# Reshaping a minibinder for a bacterial Crp/Fnr regulator

The starting design is a 70-residue helical minibinder that lies along a long helix of its target, a bacterial Crp/Fnr family transcriptional regulator.

Target sequence: MKLQNFYLFSNVDTQSLQNISRNIIEKKFSHGNIIFYKGDSSENLHLLVKGSVKMYKYNSNDEEILLHYFNAESLIGEMATFEDIPYPANCMAESDVTIWSIKKDDFILALHNNPNLALKIIFSMSTKIKILEQSIDLNISKNSMQRVVSLILYNKEIFEQRSRIKIASMLNMKQETLSRVIKKLKDSHAIAIKNKVITILNQEVLEKNLQ

Starting binder: MPFSLFSFFFFPEFKFFNKRDERFETVREIYKLLSTVKESNPDSEEVRKASSKLFRRLDRVLKRLERLER

Structure prediction before any mutation:
Amino acid sequence: MKLQNFYLFSNVDTQSLQNISRNIIEKKFSHGNIIFYKGDSSENLHLLVKGSVKMYKYNSNDEEILLHYFNAESLIGEMATFEDIPYPANCMAESDVTIWSIKKDDFILALHNNPNLALKIIFSMSTKIKILEQSIDLNISKNSMQRVVSLILYNKEIFEQRSRIKIASMLNMKQETLSRVIKKLKDSHAIAIKNKVITILNQEVLEKNLQ
Amino acid sequence: MPFSLFSFFFFPEFKFFNKRDERFETVREIYKLLSTVKESNPDSEEVRKASSKLFRRLDRVLKRLERLER
């Protein structure tokens, strides 16, 4: 087990790594195996070392709702662990997976007076906050124009890869409304569309529609 | 396929990410983790600076979420 190869433990001193290593349990899973179920105790921090997992739950119709994909290297389920609540979703291997599990209390003990480890965790949270900020930007868009423009600016590929029905659903609007907004953006020379490919003609004009 | 954090929110199967309660829960959980990390290294100026910067960013996120719920 080479803890220093996991991003959180890079630049951690050898003695601290040995102490952390004594408290880690390595678990391996095959594709389709369940790593934890919704409702399971969240006492352990899980570090995804190799492979990919999905987090999902079932709606009232027993239909699977995919929440997140995680690829190595990452933490999984850690927010429930630090909140001391049961896991709110199922986690399943989407490939061959290696997980390092450590009890929360043992991890917190290892964290004390280890500023390099603390900084790595802080930087990891910065990415999650960025995702949350981007999600809020789309939901703060108070009209259909702002929602469409935000999607074009932040992830134009979704427009190019998805049907109008799916895009309208993602943005919580009718297809007819989406078509009208796209027409307005084309008429204002902010974008051009050819064969479902969107070209941004004038980014400043496009961005004015976010105000 | 390269990982894109932004694409993560726009896959059709991720409709639950638009739920109000899940965003507030995420903010609260990040606050708690950052507090734990900051308190774990009280004598580190680097940890104090980095955590303070991230707390201020998270405060702005919380204020934006609160405006959405009015």

Binder helices 3 and 4 make most of the contacts, covering a largely hydrophobic stripe from target Ala118 to Ile140. Helix 3 also reaches target Phe82 and Glu83, while phenylalanines in helices 1 and 2 meet a target strand around Leu67. All structures and binding effects here are computed, not measured.

## 1. F8Y/F11Y

Problem: What happens when phenylalanines in binder helix 1 and the following loop gain hydroxyl groups?

Solution: Predicted affinity is essentially unchanged. The binder shifts, moving residue 8 from target His68 to Tyr69, and Tyr11 finds target Asn155 and Ile158 where Phe11 had no steady partner. These contacts bring no net advantage.

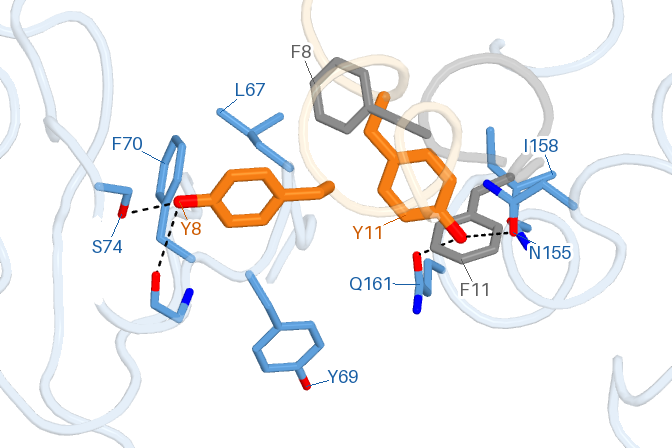
F8Y/F11Y near target Tyr69, Asn155 and Ile158, with old side chains gray (overlaid on the new pose), new ones orange and target residues blue. Each close-up shows one of several predicted models, with close polar atoms joined by dashes; the text follows the consensus of the predictions, so the two can differ.

## 2. L34Y/S40I

Problem: How does binder helix 3 take these larger side chains?

Solution: The mutant ranks far worse. Leu34 packs against target Ile122, but Tyr34 has no steady partner. Ile40 keeps serine's contacts with target Leu111 and His112 and adds Ile108. A bulky, polar-tipped ring may fit the leucine's site poorly, though this pair cannot separate the swaps.

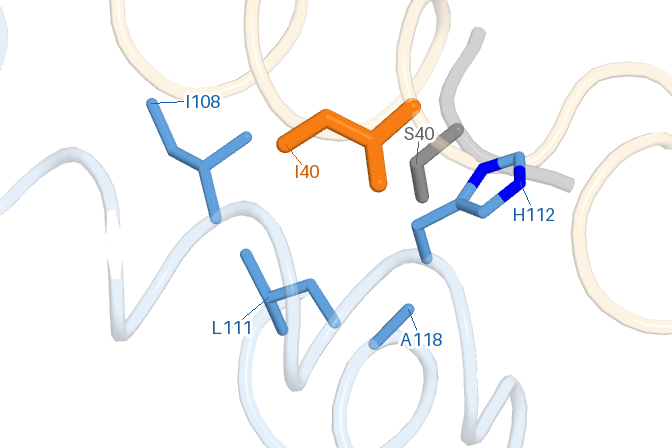
S40I beside target Ile108, Leu111 and His112.

## 3. F10L

Problem: Does it matter whether binder position 10, in helix 1, is aromatic?

Solution: The ranking hardly moves. Phe10 only grazes target Leu171, and in the shifted pose Leu10 only grazes target His68 and Tyr69. Neither appears to contribute much.

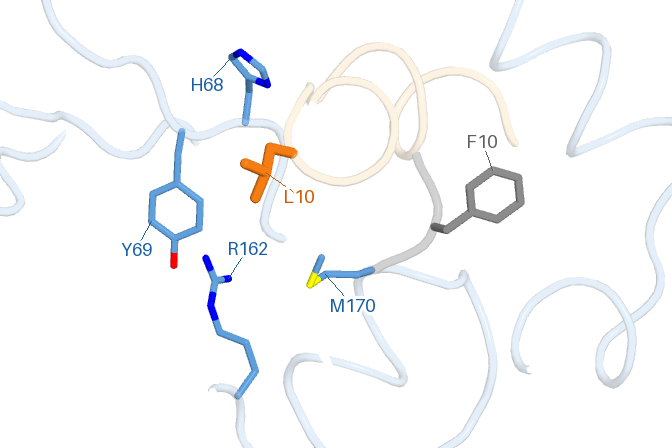
F10L near target His68 and Tyr69, with the old binder overlaid on the new pose.

## 4. E29N/V61M

Problem: What follows from removing a charge in binder helix 3 and lengthening a side chain in helix 4?

Solution: Predicted binding stays level. Asn29 hydrogen-bonds to target Glu83 but gives up glutamate's contact with target Met79. Met61 extends valine's reach from target Leu132 and Glu133 to Ile129 and Ile136. Losses elsewhere, including binder Leu33 against target Ile121, may offset this.

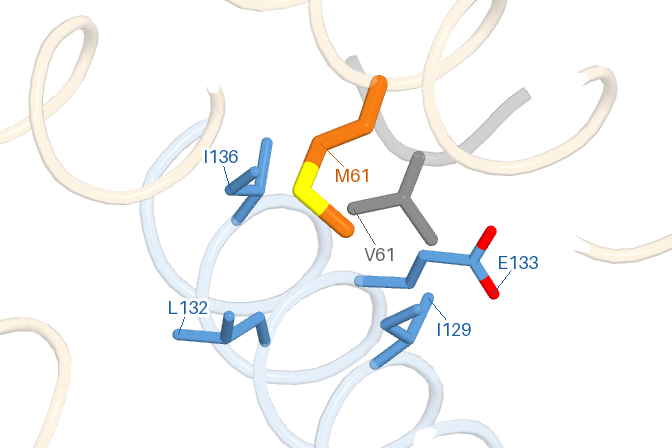
V61M among target Ile129, Leu132, Glu133 and Ile136.

## 5. F9L/P12G

Problem: What do a leucine in binder helix 1 and a flexible glycine in helix 2 do?

Solution: The mutant ranks about the same. Leu9 loses phenylalanine's contact with target Ser135, and position 12 has no steady partner before or after. The Phe9 contact seems dispensable.

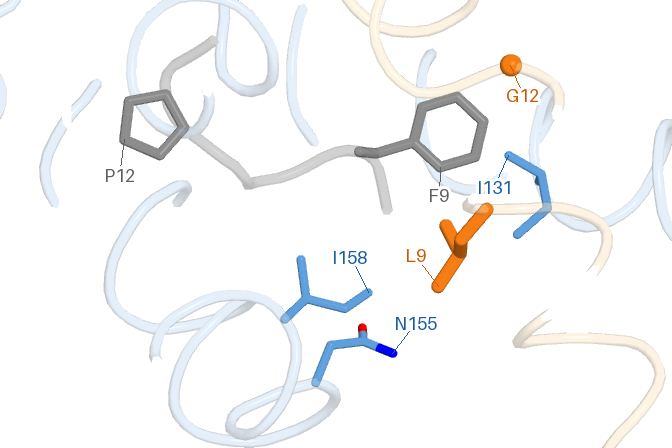
F9L/P12G with target Ile131, Asn155 and Ile158, the old binder overlaid on the new pose.

## 6. F17M/E29P

Problem: How does the binder fare with methionine in helix 2 and proline in helix 3?

Solution: Predicted affinity holds steady. Met17 loses phenylalanine's hold on target Leu67, while Pro29 meets target Met79 and Glu83 as glutamate does. Proline can strain a helix, yet no net cost appears.

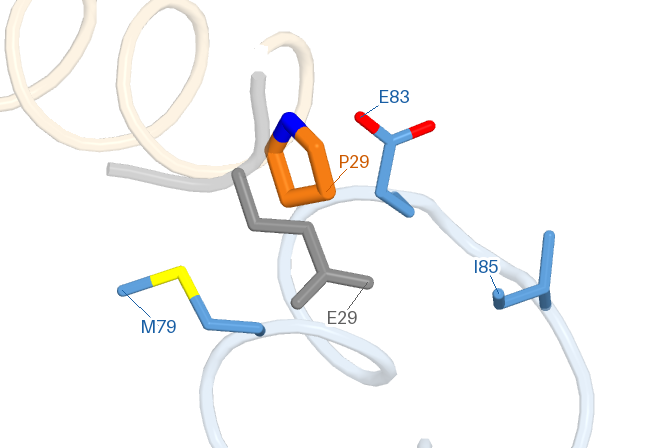
E29P beside target Met79 and Glu83.

## 7. L5R/A50G

Problem: What comes of adding a charge to binder helix 1 and removing a methyl group from helix 4?

Solution: The ranking barely changes. Neither Leu5 nor Arg5 steadily touches the target. Gly50 nearly loses alanine's contact with target Ile122, but binder Val47 moves onto that residue, perhaps compensating.

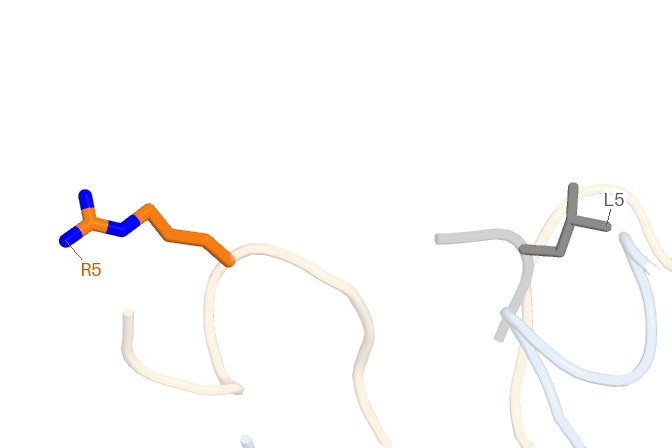
L5R, with the old binder overlaid on the new pose and no target residue close enough to draw.

## 8. F9L/L34Y

Problem: How do these previously seen swaps in binder helices 1 and 3 behave together?

Solution: Predicted affinity decreases sharply. Leu9 again lacks a steady partner, and residue 34 leaves target Ile122 for Met125. As in mutant 2, binder Arg57 loses its hydrogen bond to target Ser126. Since F9L is tolerated in mutant 5, the shared L34Y is the likely cause, although it is never tested alone.

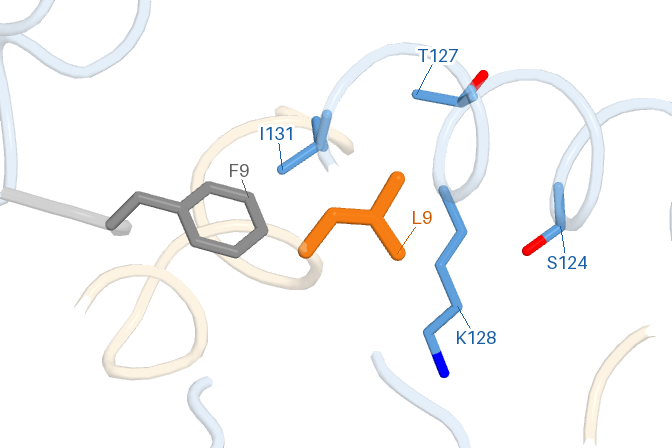
F9L with target Ser124, Thr127, Lys128 and Ile131, the old binder overlaid on the new pose.

## 9. L5P

Problem: What does proline do early in binder helix 1?

Solution: Predicted binding is much the same. Leu5 has no steady partner, and Pro5 merely brushes target Glu73 and Ser74. Tolerance of both arginine and proline suggests a peripheral position.

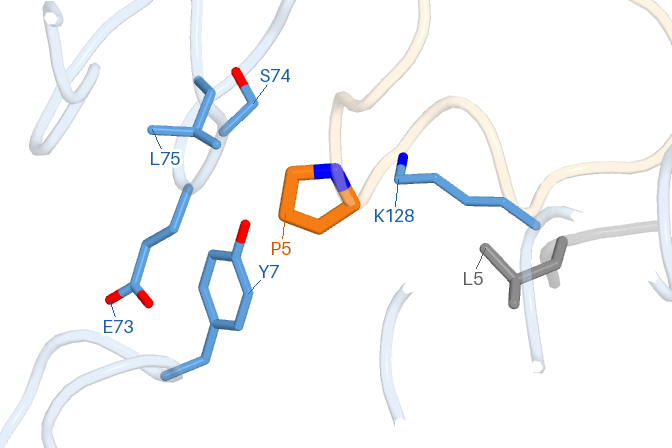
L5P near target Glu73 and Ser74, with the old binder overlaid on the new pose.

## 10. S40L

Problem: What does a hydrophobic residue do at the end of binder helix 3?

Solution: The mutant ranks level with the best design so far, still the starting design. Like Ile40, Leu40 adds target Ile108 to serine's partners, Leu111 and His112, but binder Thr36 loses Ile108. Bulk seems acceptable here, further implicating L34Y in mutant 2.

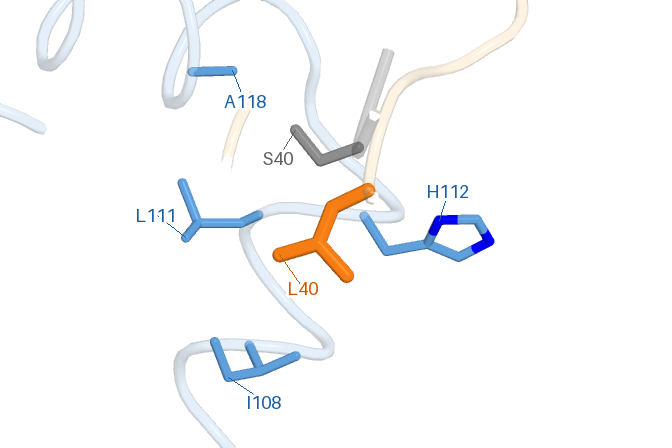
S40L beside target Ile108, Leu111 and His112.

## 11. K32N

Problem: What if this lysine in binder helix 3 becomes short and neutral?

Solution: Predicted affinity is about the same. Lys32 packs against target Glu83 and hydrogen-bonds to the backbone of target Phe82, whereas Asn32 hydrogen-bonds to Glu83. One polar contact apparently substitutes for another.

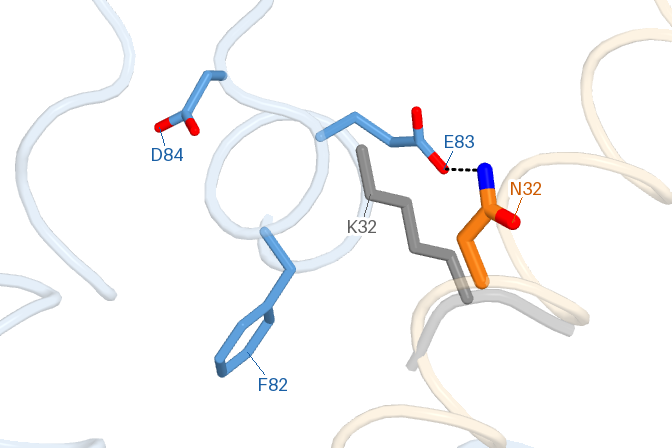
K32N beside target Phe82 and Glu83.

## 12. R23K/L54A

Problem: What results from exchanging basic residues in binder helix 3 and trimming a leucine in helix 4?

Solution: The mutant is predicted to bind more tightly and becomes the best design so far, so both swaps carry forward. Lys23 keeps arginine's contact with target Leu132 and adds Ser135 and Ile136. Leu54 lies against target Ile122, Met125, Ser126 and Ile129, whereas Ala54 hardly reaches that surface.

The pose shifts: binder Glu25 meets target Phe70, and binder Glu29 hydrogen-bonds to target Tyr7. The smaller alanine may let the helices settle differently, but neither swap can be credited alone.

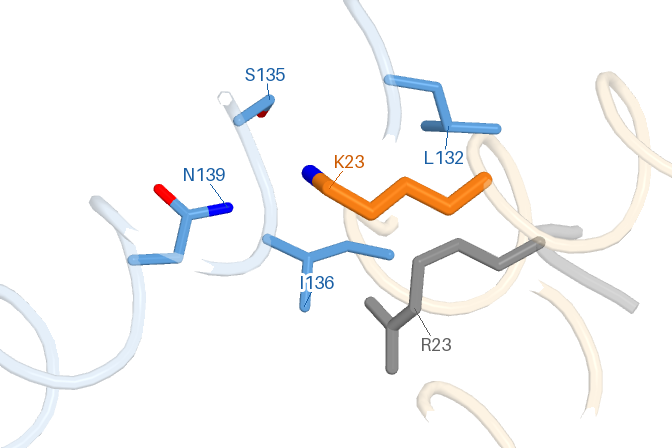
R23K beside target Leu132, Ser135 and Ile136, with the old binder overlaid on the new pose.

## 13. L58M

Problem: How does methionine compare with leucine at this position in binder helix 4?

Solution: It ranks worse than the R23K/L54A design. Both side chains pack against target Ile129, so the contacts do not explain the drop. Branched, less flexible leucine may simply fit better.

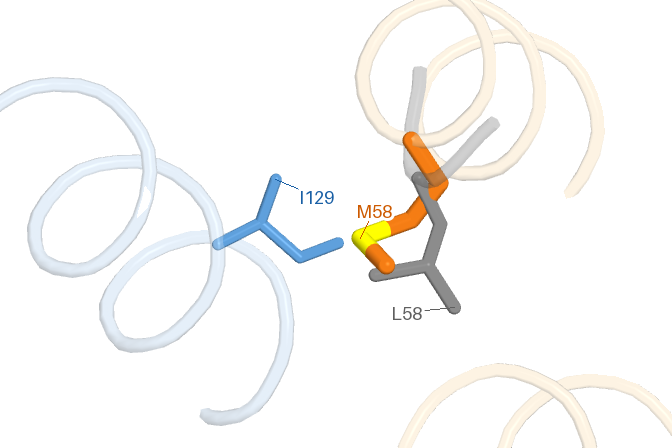
L58M beside target Ile129.

## 14. F3I/L33I

Problem: What does isoleucine do in the binder's opening loop and in helix 3?

Solution: Predicted binding weakens. Position 3 has no steady partner either way. Leu33 now nestles among target Leu8, Leu75, Phe82 and Met125; Ile33 keeps Phe82 and Met125 but trades the leucines for target Met79. Branching nearer the backbone may shorten its reach, although F3I could also contribute.

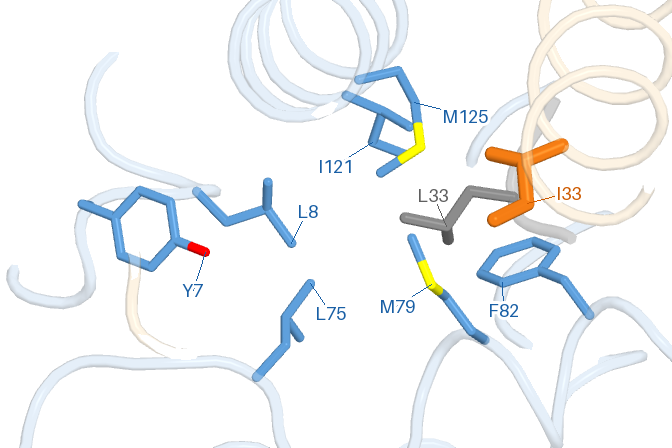
L33I among target Leu8, Leu75, Met79, Phe82 and Met125.

## 15. E25Y

Problem: What happens when an aromatic residue replaces this acid in binder helix 3?

Solution: Predicted affinity increases over the R23K/L54A design, and the swap is kept. Glu25 packs against target His68 and Phe70 and hydrogen-bonds to His68. Tyr25 gives up that bond but keeps both partners, and its broad ring plausibly suits these aromatic neighbors better than a carboxylate does.

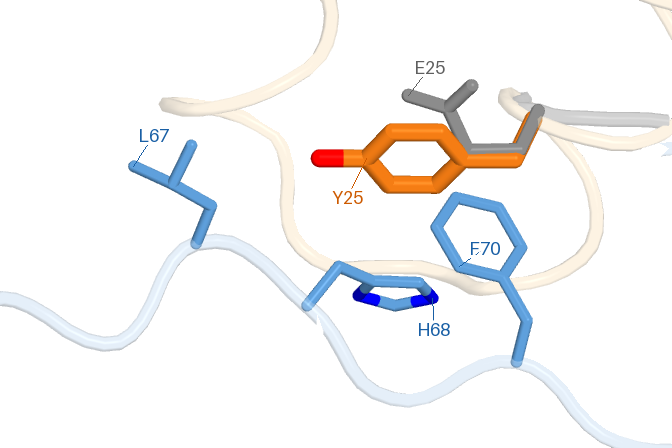
E25Y beside target Leu67, His68 and Phe70.

## The resulting design

The best design overall is R23K/E25Y/L54A. It ranks far better than the start, and its interface is predicted with confidence.

Final binder: MPFSLFSFFFFPEFKFFNKRDEKFYTVREIYKLLSTVKESNPDSEEVRKASSKAFRRLDRVLKRLERLER

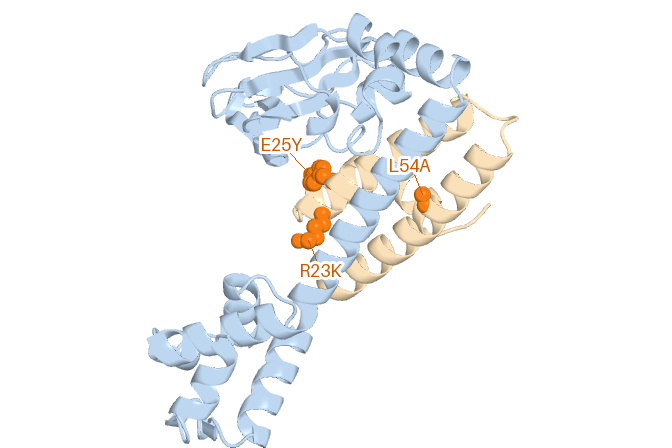
The final complex, with the target pale blue, the binder pale orange and the changed side chains as orange spheres.

## What this target wants

The predictions favor aliphatic side chains along the target's long helix: binder Leu34 and Val37 against Ile122 and Met125, Ile30 and Leu58 against Ile129, and Val61, Leu65 and Leu68 along Leu132 to Ile140. Binder Leu33 fills the site lined by target Leu8, Leu75 and Phe82.

They also favor tyrosine at binder position 25, against target His68 and Phe70, and Lys23 together with a small Ala54. At the edges, modelled salt bridges join binder Lys32 to target Glu83 and binder Arg64 to target Glu133 and Asp137, though Lys32 is replaceable in the starting design.

The swaps to avoid are L34Y above all, then L58M and probably L33I. Those tried in the binder's N-terminal region, or at positions 29 and 40, offer no predicted gain. Extra contacts alone are a poor guide, and shape appears to matter more than added bulk.